# Tuning a minibinder for a Carboxydothermus islandicus metal-binding protein

The target is a metal-binding protein from Carboxydothermus islandicus.

Target sequence: MVSVKNYLELCQIAKDLGAEDAKIISTEQVVTAPWVTLKCRYGCDSYNATHCCPPRTPSYKETREILNSYHYGVLIMTNSLPRTTPLVVKIEREIFLRGFYKAFGLGAGPCKLCTECNLERCRHPLEARPSMEACGIDVYATARAAGFNLEVLRDKEEQETCFGLILIE

Starting minibinder: MDELFKLLIQLNEEQAKALIQQPEVKERLEGVDKDLDSASNITEAVGEVFDSFSEEERNRLAAFVREQLQ

Structure prediction before any mutation:
Amino acid sequence: MVSVKNYLELCQIAKDLGAEDAKIISTEQVVTAPWVTLKCRYGCDSYNATHCCPPRTPSYKETREILNSYHYGVLIMTNSLPRTTPLVVKIEREIFLRGFYKAFGLGAGPCKLCTECNLERCRHPLEARPSMEACGIDVYATARAAGFNLEVLRDKEEQETCFGLILIE
Amino acid sequence: MDELFKLLIQLNEEQAKALIQQPEVKERLEGVDKDLDSASNITEAVGEVFDSFSEEERNRLAAFVREQLQ
């Protein structure tokens, strides 16, 4: 059984690697909903464009099943959309090296690792990660459930406030 | 997993600041060298002293945190 102190250490590791903030979240508190990918389906140029875009990502129902196979994750906050997924990947690796063999990260925004995505075989399988939203996660509701005050962040014109999630075990 | 821990990780900044004013918590955090200015820092500080709370103190703190989360 992982101790409370060991979980909370992972938050400091995330902050040391560059997250603006980090909190432990129960996977039961991660909010999934069918509406989340509507903008992807009907107004986004990235739909079906990469391995990290719907419909290639898990549906909200599949994501719930995945989340139910875990108990906790690290929810990170950043101030930079392009930095978020790379940071998630770094944190995922650190968590894995500490013995959490199921560690898996979800980033923010579309995959931009290649000029043109090779849909038959990803060229960067260790770095490519879908966003939370691409997997049907309501990022706003999830961050609020973790205790982030998103009204204050919006009032300060923080257009690049982004979240990532690293599933721990 | 401890019920208090599951409640702690849900606290926002205002609620976390209310928690550190509770006598049991204030006493334990007196020597902790951590900025208590955010929910994450407060939760991490409480985590450092988590095992020092008695069962009765954990129950009272859990009840207090449940009220804050309403």
């Amino acid at each position: 059984m992982v101790s409370v102190k060991n979980y909370l250490e992972l938050c400091q590791i995330a902050k040391d690697l560059g997250a603006e903030d980090a909190k432990i979240i129960s996977t039961e508190q991660v909010v999934t909903a069918p509406w989340v990918t509507l903008k992807c389906r009907y107004g986004c140029d990235s739909y079906n464009a990469t391995h990290c875009c719907p419909p290639r990502t898990p549906s909200y129902k599949e994501t719930r099943e995945i989340l139910n196979s875990y108990h906790y994750g690290v929810l990170i906050m950043t101030n930079s959309l392009p930095r978020t997924t790379p940071l998630v990947v770094k944190i995922e690796r650190e968590i894995f090296l500490r013995g959490f063999y199921k560690a898996f990260g979800l980033g923010a925004g579309p995959c931009k690792l290649c000029t043109e995505c090779n849909l038959e075989r990803c060229r960067h399988p260790l770095e490519a990660r879908p966003s939370m939203e691409a997997c049907g996660i309501d990022v706003y509701a999830t961050a609020r459930a973790a205790g982030f005050n998103l009204e204050v962040l919006r009032d300060k014109e923080e257009q690049e406030t982004c979240f990532g999630l690293i599933l721990i075990e | 997993m401890d019920e208090l821990f599951k409640l702690l990780i849900q606290l926002n900044e205002e609620q976390a600041k209310a928690l550190i004013q509770q006598p049991e918590v204030k006493e334990r955090l007196e020597g902790v060298d951590k900025d208590l200015d955010s929910a994450s820092n407060i939760t991490e500080a409480v985590g450092e002293v988590f095992d020092s709370f008695s069962e009765e103190e954990r129950n009272r703190l859990a009840a207090f945190v449940r009220e804050q989360l309403q």

Every structure and binding effect described here is computed, not measured.

## Step 1: Gln10→His

Q: The starting design is our reference. Its Gln10, in helix 1, rests against target Gln29. What does histidine do there?

A: The swap brings a large predicted loss, and the binder cannot be placed reliably. A rigid ring may suit this spot less well than a long, flexible side chain.

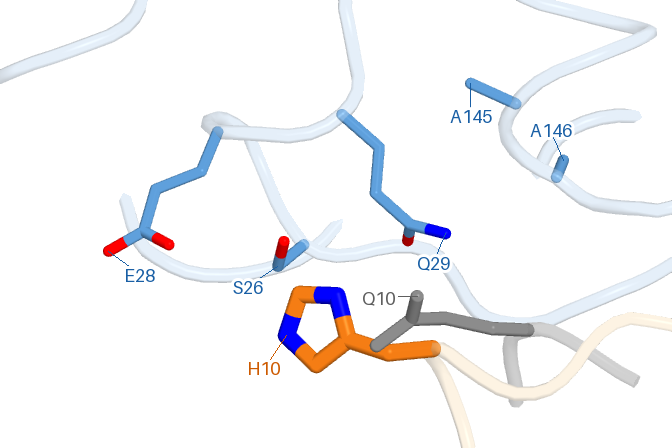
Gln10→His near target Ser26, Glu28 and Gln29, with the old side chain gray, the new one orange and target residues blue. Here and below, any dashes link polar atoms that lie close in one sampled model; the text counts only contacts that most of the models share.

## Step 2: Lys6→Tyr

Q: Binder Lys6, also in helix 1, only grazes target Tyr72. How does tyrosine compare?

A: The variant is predicted to bind more weakly. Its position on the target is uncertain, so there is no evidence that the two rings pair up.

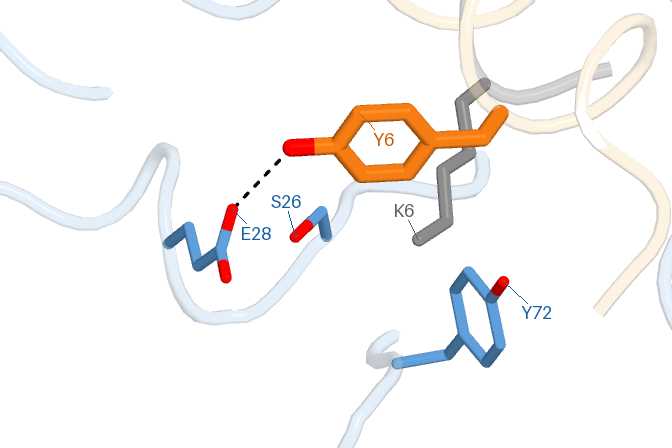
Lys6→Tyr with target Ser26, Glu28 and Tyr72.

## Step 3: Ile9→Val

Q: Ile9 in the binder's first helix lies against target strand residues Ile24, Ile25, Ser26 and Tyr72. What happens with valine?

A: This is computed to be strongly unfavorable, with no dependable binding pose. Valine is just one carbon smaller, which suggests that this patch needs a close hydrophobic fit.

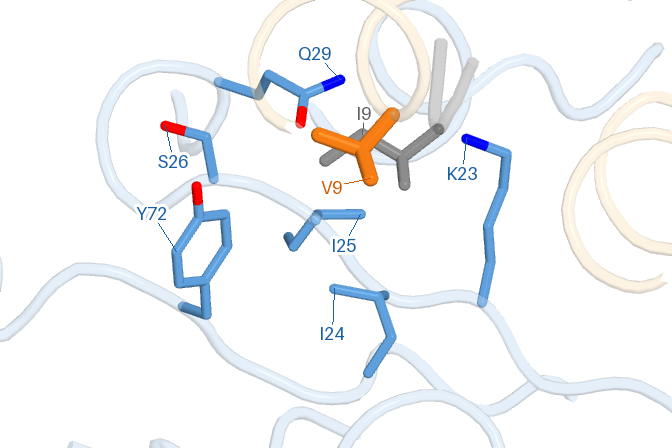
Ile9→Val with target Ile24, Ile25, Ser26 and Tyr72.

## Step 4: Glu13→Asp + Ala39→Val + Gly47→Lys

Q: Binder Glu13, in helix 2, has no lasting target contact. In helix 4, Ala39 brushes target Lys23, and Gly47 brushes target Val4 and Leu8. How do these swaps fare together?

A: Predicted binding falls sharply, and the pose becomes uncertain. The larger residues at 39 and 47 may crowd the interface, but no swap can be singled out.

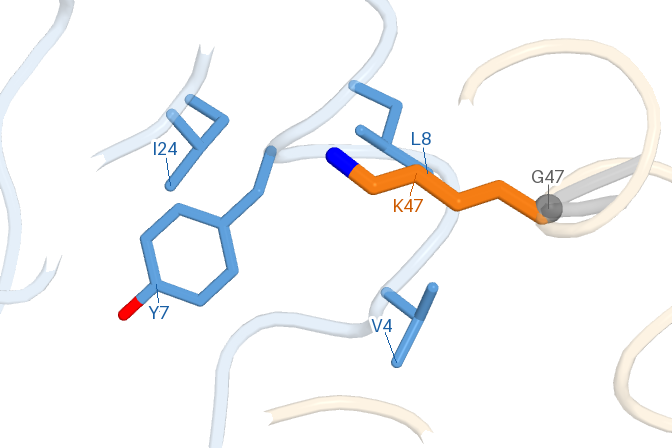
Gly47→Lys overlaid on the reference pose, with target Val4, Tyr7, Leu8 and Ile24.

## Step 5: Ile9→His + Lys34→Leu + Thr43→Val

Q: Binder Ile9 covers the target's strand patch, loop residue Lys34 skims target Gln12, and Thr43 in helix 4 leans on target Leu8. What comes of replacing all three?

A: A large predicted loss follows, without a trustworthy pose. Given step 3, losing Ile9 is a plausible cause, though the other swaps may contribute.

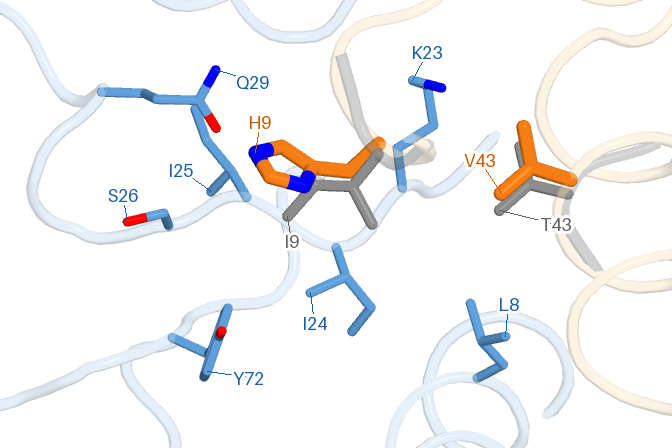
Ile9→His + Thr43→Val overlaid on the reference pose, with target Leu8, Ile24, Ile25 and Tyr72.

## Step 6: Glu48→Gln

Q: Glu48 sits in the binder's helix 4 with no consistent target partner. What is the effect of removing its charge?

A: The swap is computed to be favorable, and Gln48 joins the reference. It makes no consistent contact either, so the contacts leave this gain unexplained.

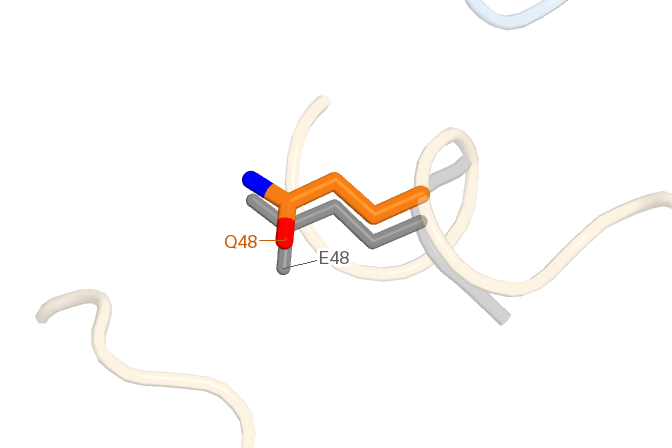
Glu48→Gln, with no target residue close enough to draw.

## Step 7: Asn12→Arg

Q: Binder Asn12, in the loop after helix 1, nestles against target loop residue Gly147. How does arginine fare?

A: The design is predicted to bind much more weakly and has no reliable pose. A long, charged side chain may be hard to fit so near the target's backbone.

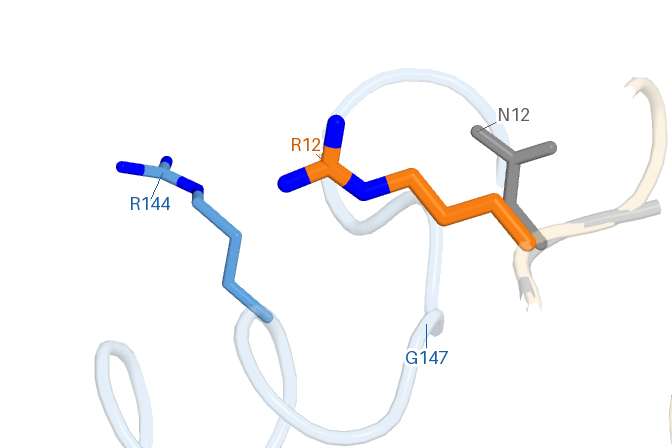
Asn12→Arg overlaid on the reference pose, with target Arg144 and Gly147.

## Step 8: Lys6→Asp

Q: Binder Lys6 now makes only glancing contact with target Glu28 and Tyr72. What does reversing its charge do?

A: The result is a predicted loss. Asp6 hydrogen-bonds to and packs against target Tyr72, and binder Met1 reaches target Tyr7 and Tyr72. However, binder Thr43 and Glu44 lose their packing on target Leu8 and Cys11, respectively. Helix 4 may give up more than helix 1 gains.

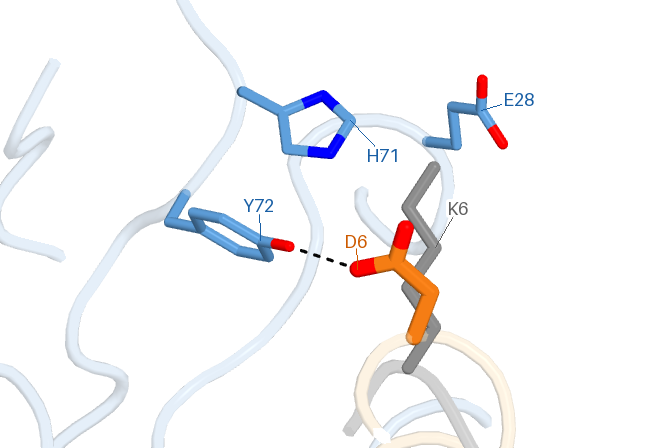
Lys6→Asp with target Glu28, His71 and Tyr72.

## Step 9: Leu11→Phe

Q: The backbone of binder loop residue Leu11 hydrogen-bonds to target Lys23. What happens when its side chain becomes aromatic?

A: The swap is computed to be highly unfavorable, leaving the pose in doubt. Phenylalanine has the same backbone groups, so its bulk may act indirectly by reshaping the loop.

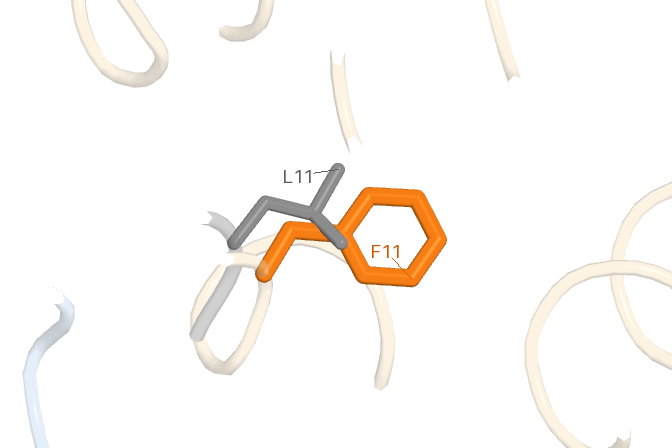
Leu11→Phe, with no target residue near enough to show.

## Step 10: Ile9→Phe + Gln10→Thr + Glu44→Trp

Q: Binder Ile9 sits on the strand patch and Gln10 on target Gln29. Glu44, in helix 4, touches target Leu8 and Cys11 and forms a salt bridge with target Lys15. How does this trio of swaps do?

A: The predicted loss is large, and no clear pose emerges. Replacing Ile9 is again a suspect, but the effects cannot be separated.

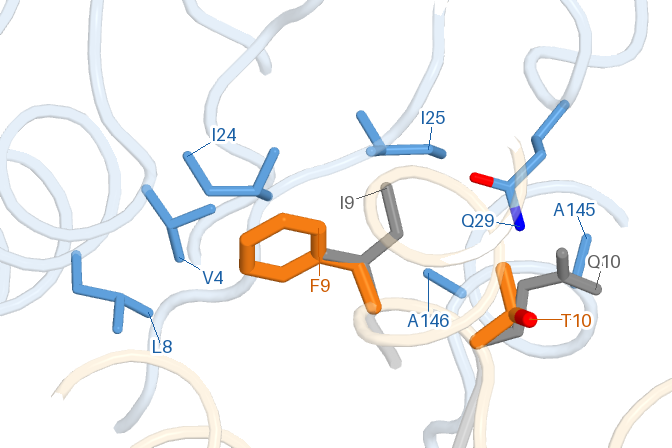
Ile9→Phe + Gln10→Thr with target Ile24, Ile25 and Gln29.

## Step 11: Lys6→Asp + Gln10→Arg + Phe50→Leu

Q: Binder Lys6 grazes target Glu28 and Tyr72, Gln10 meets target Gln29, and Phe50 in helix 4 rests on target Val4. What do these swaps do together?

A: The variant is predicted to bind more tightly, and all three enter the reference. Arg10 forms a salt bridge with target Glu28, Asp6 hydrogen-bonds to target Tyr72, and Leu50 stays on target Val4.

Nearby, binder Met1 takes over from Phe5 on target Tyr7 and Tyr72. Binder Ile9 leaves target Ile24 but gains a backbone hydrogen bond to target Lys23. Since Asp6 alone was a predicted loss, the gain probably depends on one or both of its companions.

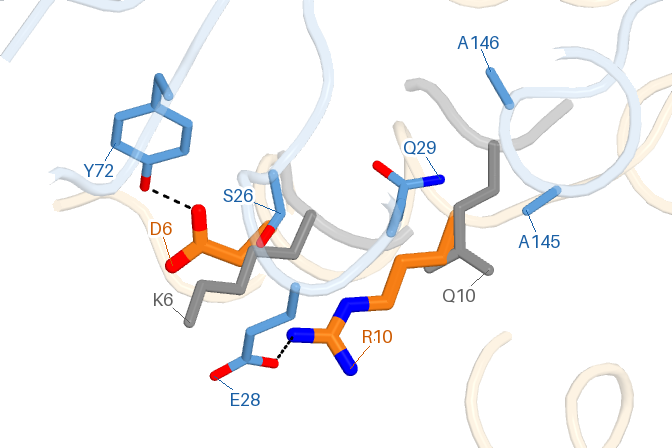
Gln10→Arg + Lys6→Asp with target Ser26, Glu28, Gln29 and Tyr72.

## Step 12: Ile9→Ser + Glu13→Ser + Ser40→Gln

Q: Binder Ile9 packs on target Ile25, Ser26 and Tyr72, with backbone hydrogen bonds to target Lys23 and Gln29. Glu13 now hydrogen-bonds to target Asn149, while Ser40 in helix 4 hydrogen-bonds to target Asp21 and touches target Lys23. What follows from changing all three?

A: Predicted binding drops steeply, and the binder's placement is unreliable. Serine probably cannot replace Ile9's packing, and the other swaps may disturb hydrogen bonds too.

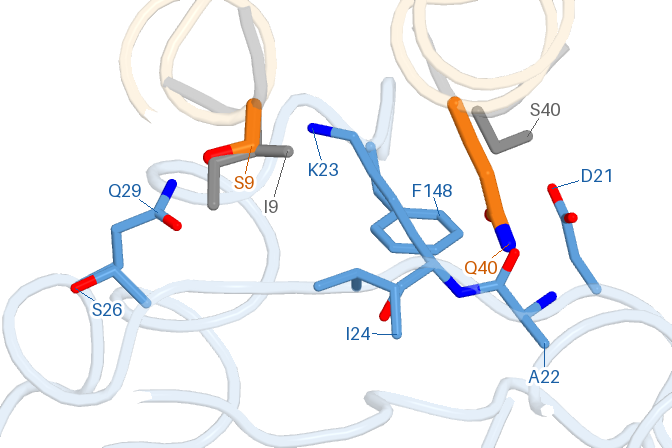
Ile9→Ser + Ser40→Gln overlaid on the reference pose, with target Asp21, Lys23, Ile24 and Ser26.

## Step 13: Glu44→Phe

Q: Binder Glu44 pairs with target Lys15 in a salt bridge. How does a nonpolar ring compare?

A: Predicted binding is essentially unchanged, so Glu44 stays. Phe44 packs against target Leu8 instead, and this hydrophobic contact may offset the missing charge pair.

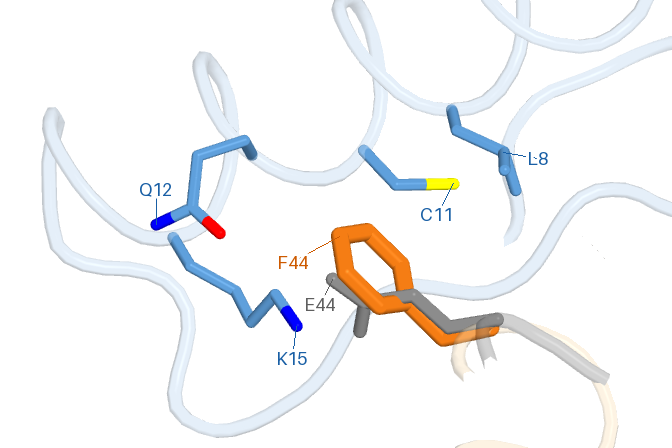
Glu44→Phe with target Leu8, Cys11, Gln12 and Lys15.

## Step 14: Leu11→Phe

Q: In the current reference, binder Leu11 only skims target Lys23, Ala146 and Gly147. How does phenylalanine do in this setting?

A: Once more, it is a large predicted loss. Phe11 skims the same residues, while binder Arg10 gains contact with target Gln29 and binder Gln48 loses a contact it had acquired with target Leu8. These small shifts hardly explain the drop, so the cause may lie in the binder's own fold.

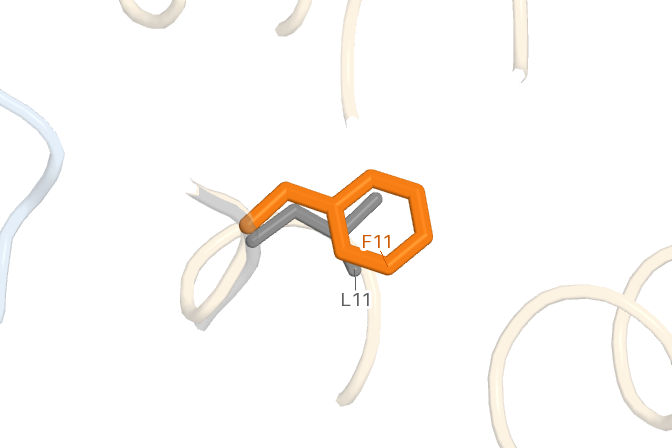
Leu11→Phe, shown without target residues because none is close enough.

## Step 15: Asp6→Glu + Arg10→Lys + Glu44→Thr

Q: Binder Asp6 hydrogen-bonds to target Tyr72, while Arg10 and Glu44 form salt bridges with target Glu28 and Lys15, respectively. What is the net effect of these swaps?

A: The combination is computed to be about neutral, and the reference stands. Glu6 keeps the Tyr72 bond, but Lys10 and Thr44 make only faint contacts. Binder Lys34 no longer sits near target Lys15, and relief of that repulsion may help balance the lost salt bridges.

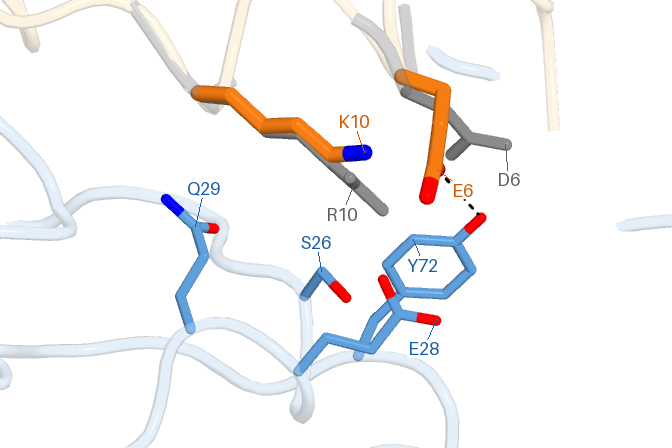
Arg10→Lys + Asp6→Glu with target Ser26, Glu28, Gln29 and Tyr72.

## Step 16: Leu8→Ile

Q: The binder's own Leu8, in helix 1, has no persistent target contact. What does its isomer do?

A: Isoleucine gives a predicted gain and is kept. Ile8 has no persistent contact either, and binder Phe5 loses its packing on target Ile24. The contacts do not account for the gain, which may reflect packing within the binder.

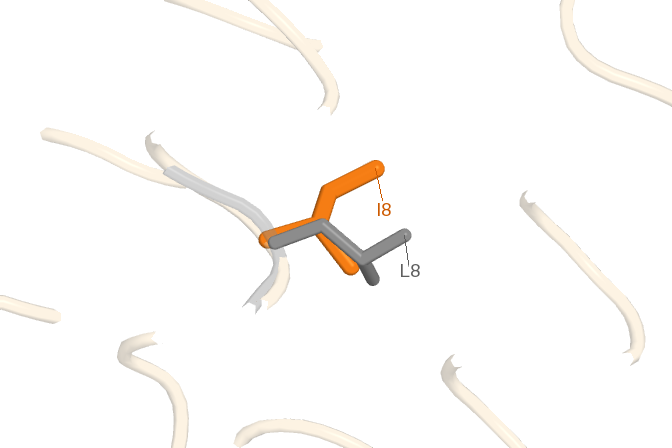
Leu8→Ile, with no target residue within drawing range.

## What this target wants

The best design carries Lys6→Asp + Leu8→Ile + Gln10→Arg + Glu48→Gln + Phe50→Leu. It is predicted to bind much more tightly than the start, with a confidently modelled interface.

Final minibinder: MDELFDLIIRLNEEQAKALIQQPEVKERLEGVDKDLDSASNITEAVGQVLDSFSEEERNRLAAFVREQLQ

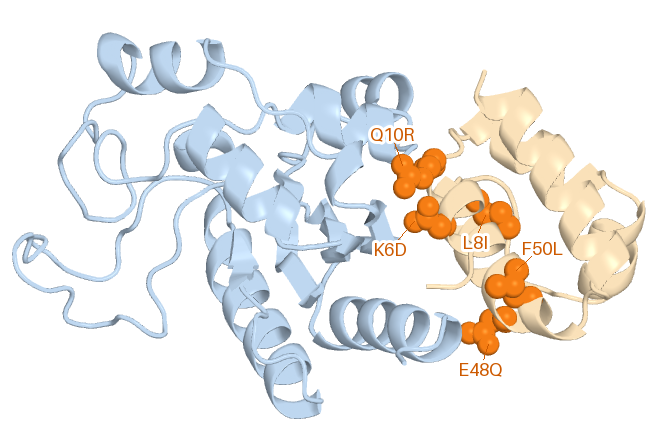
The final complex, with the target pale blue, the binder pale orange and side chains that differ from the start as orange spheres.

Above all, the predictions favor isoleucine at binder position 9, against target Ile25, Ser26 and Tyr72. Every variant replacing it suffers a large predicted loss, although only valine is tested alone. Beside it, they favor a long, positive residue at 10 facing target Glu28 and an acidic residue at 6 facing target Tyr72, with support only in combination.

The modelled interface also uses nonpolar binder residues, with Phe5 and Leu50 on target Val4 and Met1 on target Tyr7 and Tyr72. Polar binder residues Glu13 and Ser40 hydrogen-bond to target Asn149 and Asp21, respectively. Position 44 is more forgiving, accepting glutamate toward target Lys15 or phenylalanine toward target Leu8. The predictions also favor neutral Gln48 and branched Ile8 in the binder, for reasons the contacts leave open.

The binder changes to avoid, according to the predictions, are histidine at 10, tyrosine at 6, aspartate at 6 on its own, and the bulkier Phe11 or Arg12 in the loop after helix 1.